# Mutating an antibody Fv against a bacterial stress responsive alpha/beta barrel protein

The target, a bacterial stress responsive alpha/beta barrel protein: MKKLNHIVLFQFKDSVTEEQIKHANLEFAALKDKISAIHSFEMGTNNSPEGIAHGYTHGYVLTFLSEADRDVYLMHPEHKAFQGIVDPLLAMPLAFDFWANL

The starting Fv, with heavy chain (HC) and light chain (LC) each numbered sequentially: VH: EVQLVESGGGLVQPGGSLRLSCAASGFTLSSYGMHWVRQAPGKGLEWVASIYPAGGFSSYADSVKGRFTISADTSKNTAYLQMNSLRAEDTAVYYCARANFYYSSWYAYDYFAYWGQGTLVTVSS VL: DIQMTQSPSSLSASVGDRVTITCRASQSLRFFPSAWYQQKPGKAPKLLIYSDDKLQSGVPSRFSGSRSGTDFTLTISSLQPEDFATYYCQQEGGGATYTFGQGTKVELK

Predicted starting complex, target first:
Amino acid sequence: MKKLNHIVLFQFKDSVTEEQIKHANLEFAALKDKISAIHSFEMGTNNSPEGIAHGYTHGYVLTFLSEADRDVYLMHPEHKAFQGIVDPLLAMPLAFDFWANL
Amino acid sequence: EVQLVESGGGLVQPGGSLRLSCAASGFTLSSYGMHWVRQAPGKGLEWVASIYPAGGFSSYADSVKGRFTISADTSKNTAYLQMNSLRAEDTAVYYCARANFYYSSWYAYDYFAYWGQGTLVTVSS
Amino acid sequence: DIQMTQSPSSLSASVGDRVTITCRASQSLRFFPSAWYQQKPGKAPKLLIYSDDKLQSGVPSRFSGSRSGTDFTLTISSLQPEDFATYYCQQEGGGATYTFGQGTKVELK
């Protein structure tokens, strides 16, 4: 089964509290239950020892079964609501998408 | 060629109902976001409602929430706006619009690339 | 809700003038891009600029858009006779909502 990966990395602003980050992460994780187009969702904090994360502290991996499902997710009102919550908290976001070939 | 043709406007009393239609041609309606935007006489543009048929979701401006329902019939390639409990402030030209999608590294969003000619709704006793 | 405050509400200009119109959003929503529309009397709006600074197909290159924080700007580098119209900015808000500015009428001086 071929999966479309949607990789998200966040760096939060220095002024953002641990409680705000926890809330944002809970809201991101809750999207899996609100948006049926999401096939899977995983997240965590950076634990790489290499020191080349470029300031990103949190990683999120979503999968979709098609580009159409990703389109539904990206335009979904619940996703847009989450973006409104997280936007003021972020110093830097990154998104990187690819088809899983292996 | 993309075309959008609104119909169903007219004169209605306060508390009444109307259903607007937006007949689409030159594209498959189910593949795009469809929107209603209104303009009161002498006033600016106001977004009313949106539907994304492929995702099965819709959204509404607070001013119409609970009174208006947007829908689509993909077999007829037509979007609709059911307007109930109409008020004088709902008097406007109603445009339907088709969005084009744009993707960035952070998000995807709609922008209103195609518009119909508009249909006038007048709410007056 | 996002509110868009557009300025000026009207302006008078001559053919060949550089025209600048500004919108300010009530919140910093940097993930939500803006668009600009032109409307002539009795006609539907026409998309000019999307994604803050991208020119819609068929729109002359004298039109440009930019963003700085909550401030969005439409510029017409050299006003032409067909550019006398009303201009609206628009931004998407959270929850897939949309807000327009009040409009700027550009009139012949």

All structures and effects on binding described here are computed predictions, not measurements.

1. Introduced into the starting design, HC W106Y and LC R30F produce a predicted gain in binding. In CDR-H3, HC 106 trades packing on target P93 for a hydrogen bond to target E67. In CDR-L1, LC 30 gives up a salt bridge to target D87 and hydrogen bonds to the backbone of target L90 and A91. The phenylalanine packs against those two residues instead, keeping the D87 backbone hydrogen bond and the packing on D87 and P93. A ring plausibly suits this nonpolar patch, although either mutation could explain the gain. Both are carried forward as the baseline.

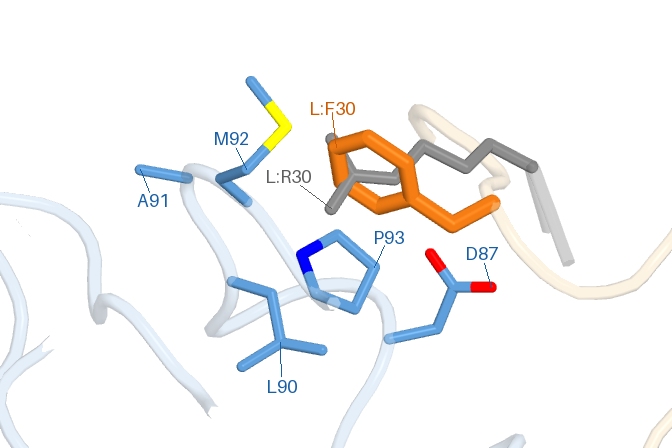
LC R30F beside target D87, L90, A91 and P93, with the old side chain gray, the new one orange and target residues blue. These views use one predicted model apiece and draw its polar contacts as dashes; the discussion ignores those that don't recur across predictions.

2. The predicted affinity of the HC S58Y, LC F31S mutant comes out behind the baseline. HC 58, in CDR-H2, only grazes target P77 as either residue. LC F31, in CDR-L1, lies against target Q83, D87, L90 and P93, whereas serine hydrogen-bonds to Q83 and D87 but leaves L90 and P93. Lost nonpolar packing is the likelier cause, though the mutations are not separated.

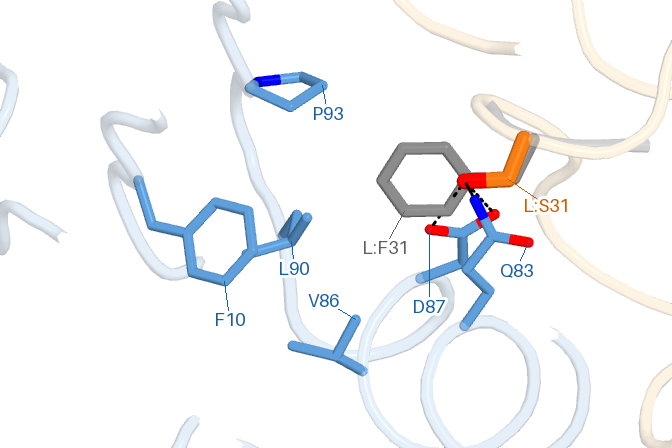
LC F31S with target Q83, D87, L90 and P93.

3. The predicted consequence of LC E92S is weakened binding. This CDR-L3 glutamate packs against target K80 and forms a salt bridge with it, while serine makes no lasting contact. HC D110 and LC Y98 engage the lysine instead, and HC A108 loses target L74. The replacement partners apparently do not make up for the original charge pair.

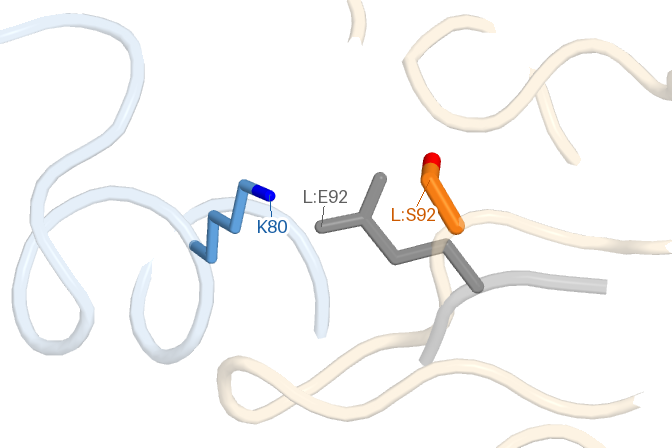
LC E92S with target K80.

4. Let's talk about LC F32E. It is predicted to hurt binding severely. The CDR-L1 ring rests on target Q83 and G84, where glycine leaves a helix surface open to a flat side chain. Glutamate finds no stable partner and may be repelled by nearby target D87. The Fv shifts, HC Y107 reaches D87, and LC F30 loses its backbone hydrogen bond and its packing on target L90 and A91.

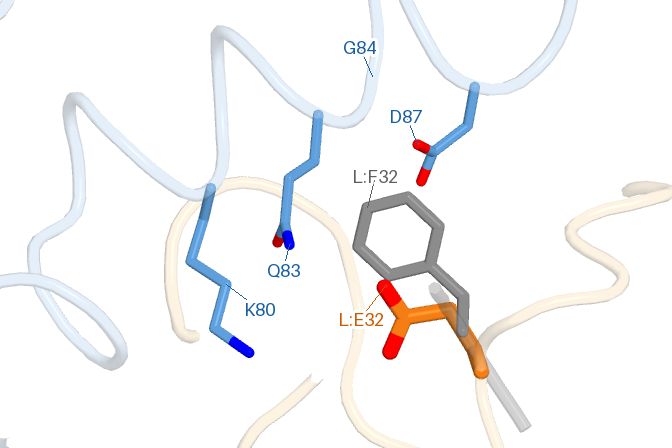
LC F32E with target K80, Q83, G84 and D87.

5. If HC Y103V goes ahead, the baseline is expected to be roughly matched as a binder. The CDR-H3 tyrosine packs on target D71, while the smaller valine just brushes target L74. LC F32 also picks up target D87. The D71 contact seems to contribute little, and the baseline keeps its tyrosine.

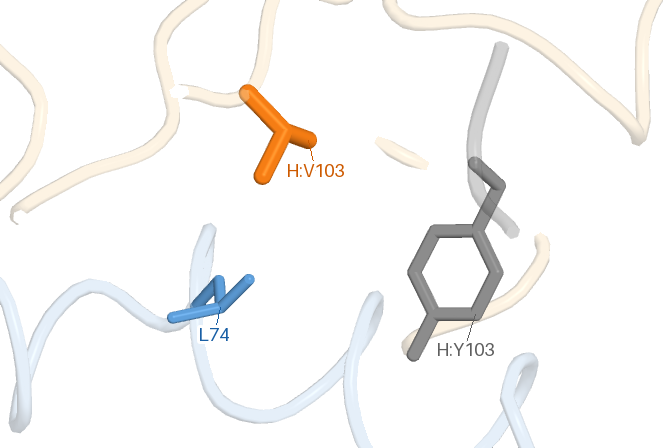
HC Y103V near target L74, with the old binder overlaid on the new pose.

6. Next comes HC Y103P, and the resulting mutant is predicted to bind about as tightly as the baseline. Proline loses target D71 and makes no persistent contact of its own. Since it also restricts the backbone, this part of CDR-H3 appears tolerant in shape as well as chemistry. The mutation is not kept.

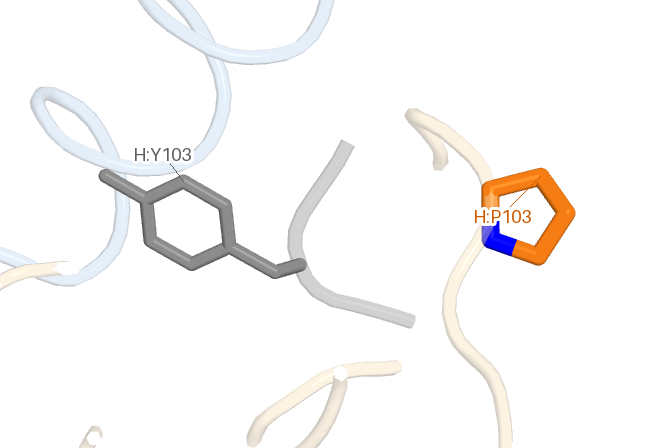
HC Y103P, with the old binder overlaid on the new pose and no target residue close enough to draw.

7. Introduced into the baseline, HC S104Y and LC F31K produce a large predicted loss in binding. Beforehand, HC S104 in CDR-H3 skims target D71, and LC F31 covers target Q83, D87, L90 and P93. The mutant has no reliable pose, so its contacts cannot be interpreted. A charge on that partly nonpolar patch is a reasonable suspect, but the added tyrosine may contribute.

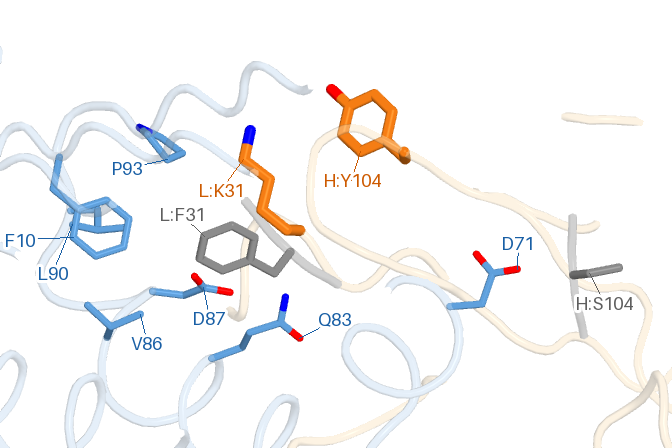
LC F31K and HC S104Y with target D71, Q83, D87, L90 and P93.

8. The predicted affinity of the LC A96F mutant comes out about even with the baseline. The CDR-L3 alanine packs on target P77, and phenylalanine extends that contact to target M75. There is evidently room for a ring, but touching more surface brings no clear benefit, so alanine stays.

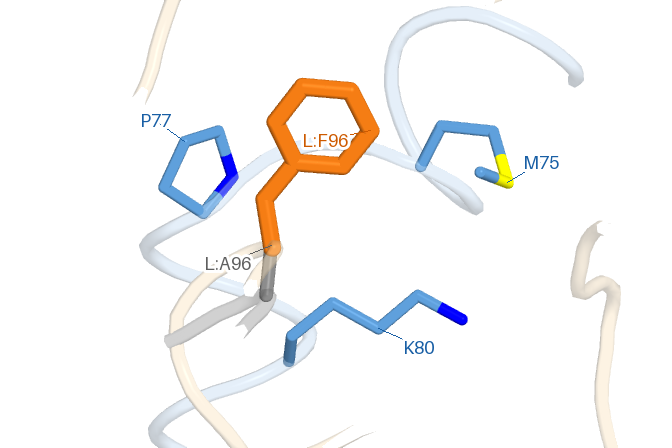
LC A96F with target M75, P77 and K80.

9. The predicted consequence of HC Y103F is preserved binding. Without the hydroxyl, the ring still packs on target D71 and adds target L74 and M75. Valine, proline and phenylalanine all fare about like tyrosine, which suggests that this side chain carries little of the interface. The baseline is unchanged.

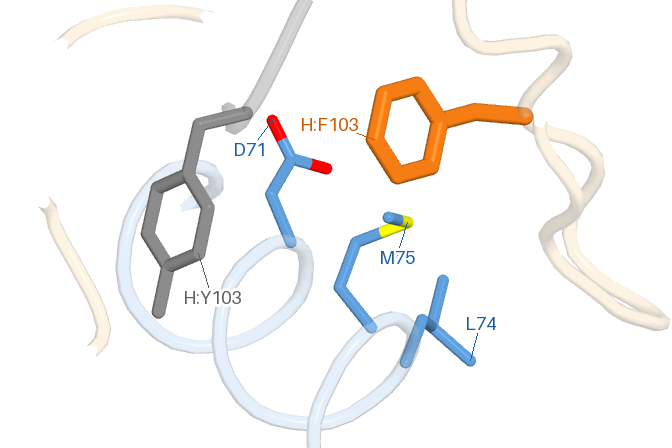
HC Y103F with target D71, L74 and M75, the old binder overlaid on the new pose.

10. Consider LC L29V with LC F30Y, both in CDR-L1. The pair is predicted to hurt binding. LC 29 goes from grazing target D87 to making a backbone hydrogen bond with it. LC Y30 retains target L90, A91 and P93 and adds a hydrogen bond to the A91 backbone, but stops packing on D87. The extra hydrogen bonds may not repay the cost of removing water from polar groups, though the contacts do not settle which mutation is responsible.

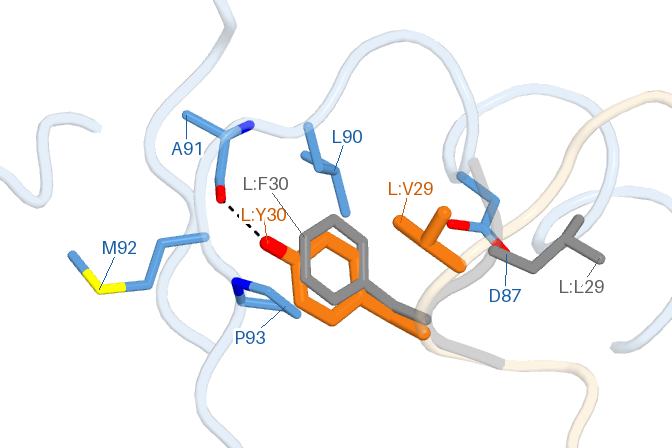
LC F30Y and LC L29V with target D87, L90, A91 and P93.

11. With HC S104H, the baseline is expected to be about matched. Serine hardly reaches target D71, whereas histidine packs on target A68. Meanwhile HC F101 loses target M75, so the gain and loss in CDR-H3 may offset each other. Serine is retained.

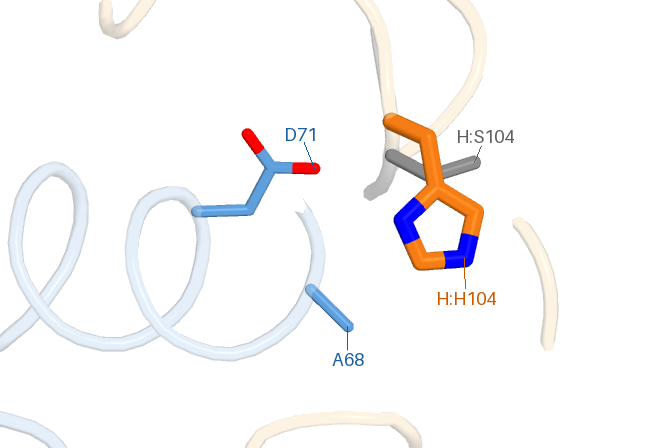
HC S104H with target A68 and D71.

12. The mutation under evaluation is LC F32Y, and it gives a far looser predicted binder than the baseline. Packing on target Q83 and G84 gives way to glancing contacts with those residues and with target K80 and D87. HC Y106 gains target A95, but LC F30 stops packing on D87 and LC A96 leaves target P77. One added hydroxyl seems enough to unseat the ring. Together with the glutamate result, this points to a close fit that favors a nonpolar side chain.

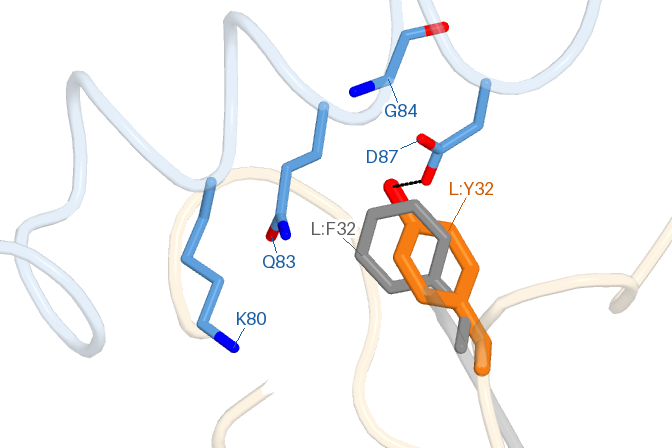
LC F32Y with target K80, Q83, G84 and D87.

13. Introduced into the baseline, LC F31R produces a predicted loss in binding. Arginine might in principle pair with target D87, but here it holds no consistent contact where phenylalanine covered target Q83, D87, L90 and P93. Neighboring LC F30 also loses its backbone hydrogen bond and its hold on target L90 and A91, suggesting that one ring helps position the other.

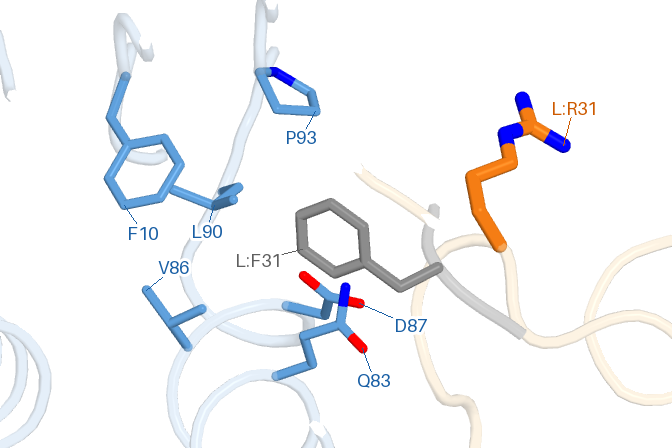
LC F31R with target Q83, D87, L90 and P93.

14. The predicted affinity of the HC F101Y, LC F30R mutant comes out behind the baseline. In CDR-H3, HC 101 loses its packing on target M75. The restored LC R30 regains its salt bridge to target D87 and its hydrogen bonds to the target backbone, but no longer packs on L90 or A91. LC F31 also loses its backbone hydrogen bond. This fits a preference for phenylalanine at LC 30, although the lost M75 contact could equally be responsible.

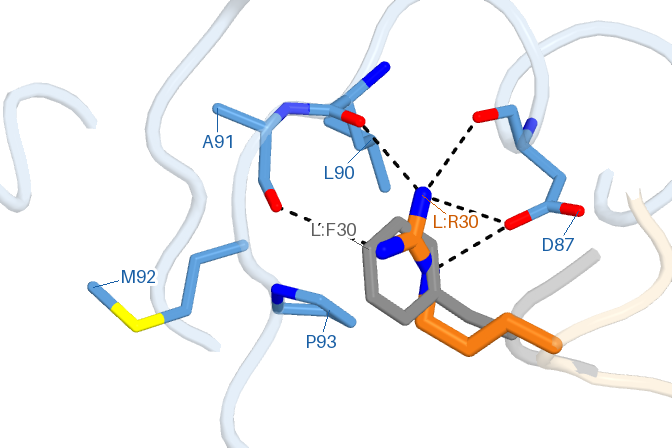
LC F30R with target D87, L90, A91 and P93.

15. The predicted consequence of LC F31N is weakened binding. Asparagine hydrogen-bonds to target D87, as HC Y106 and HC Y107 now do, but the ring's packing is gone. LC F30 again lets go of target L90 and A91. This single mutation supports the idea that polar contacts with D87 cannot replace nonpolar coverage.

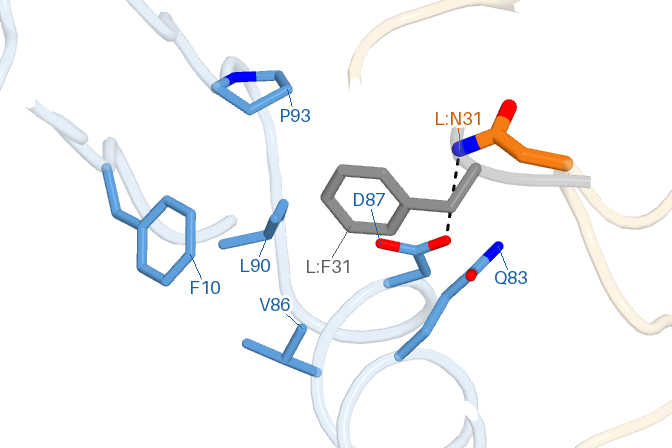
LC F31N with target Q83, D87, L90 and P93.

16. Let's talk about LC L29R with LC F31H. Together they are predicted to hurt binding badly. LC 29 exchanges a marginal contact with target D87 for one with target G84, and histidine keeps none of the contacts of LC F31. The Fv moves, and both flanking phenylalanines lose packing, while HC Y107 reaches D87 and HC A108 reaches target M75. A smaller, more polar ring may be a poor substitute, but the arginine could share the blame.

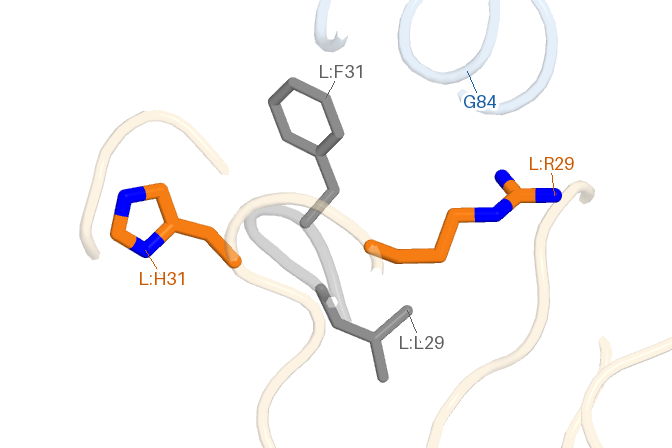
LC F31H and LC L29R near target G84, with the old binder overlaid on the new pose.

17. If HC Y109T goes ahead, the baseline is expected to be outperformed. The CDR-H3 tyrosine only brushes target K80, and threonine just as lightly touches K80 and M75. These contacts do not explain the gain, though a smaller side chain might help the loop settle. The mutation joins the baseline.

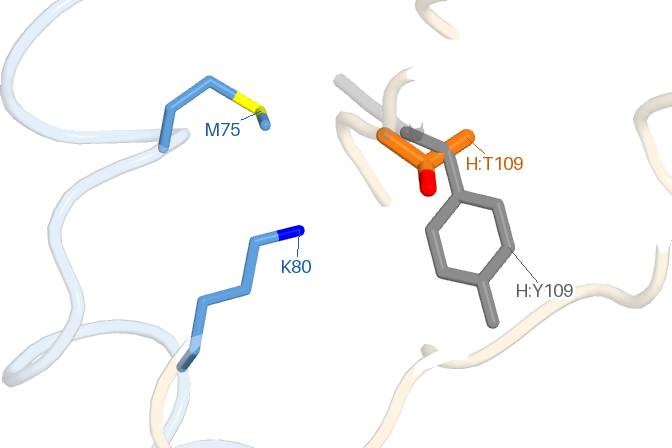
HC Y109T with target M75 and K80.

18. LC F31R is now evaluated alongside HC T109, and the mutant is predicted to bind far more loosely than the new baseline. This time arginine does pack on target D87 and form a salt bridge with it. Yet it abandons target Q83, L90 and P93, and LC F30 loses the same contacts as before. Even a completed charge pair seems a poor exchange for the ring, so phenylalanine stays.

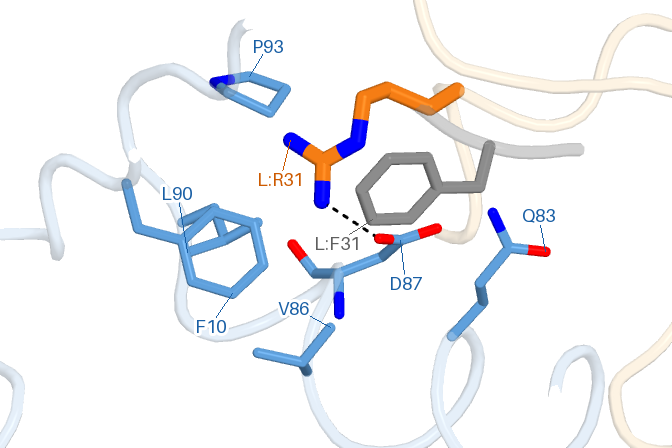
LC F31R with target Q83, D87, L90 and P93.

The best design carries HC W106Y, HC Y109T and LC R30F. It is predicted to bind far better than the start, with moderate confidence in the modelled interface.

Its sequence: VH: EVQLVESGGGLVQPGGSLRLSCAASGFTLSSYGMHWVRQAPGKGLEWVASIYPAGGFSSYADSVKGRFTISADTSKNTAYLQMNSLRAEDTAVYYCARANFYYSSYYATDYFAYWGQGTLVTVSS VL: DIQMTQSPSSLSASVGDRVTITCRASQSLFFFPSAWYQQKPGKAPKLLIYSDDKLQSGVPSRFSGSRSGTDFTLTISSLQPEDFATYYCQQEGGGATYTFGQGTKVELK

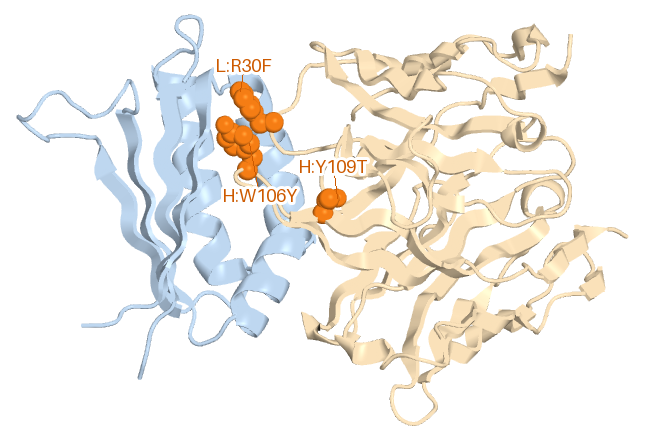
The final complex, with the target pale blue, the binder pale orange and side chains that differ from the start as orange spheres.

The predictions favor three consecutive phenylalanines in CDR-L1. LC F30 and LC F31 cover target L90 and P93 and make backbone hydrogen bonds with target D87, while LC F32 rests on target Q83 and G84. The evidence is strongest at LC 31 and LC 32, since LC 30 never changes alone. An acidic side chain at LC 92 is favored opposite target K80.

HC F57, HC F101, HC A108 and HC D110 supply packing across target L74 to P77, although their individual importance is untested. Threonine is preferred to tyrosine at HC 109. HC Y106 is retained without proof of its own benefit, and in the final model it packs on target P93. HC 103, HC 104 and LC 96 tolerate substitution without clear gain. Above all, the predictions argue against removing the charge partner of K80, adding a hydroxyl or an acid at LC 32, or trading the LC 31 ring for a polar or charged side chain, even one that pairs with D87.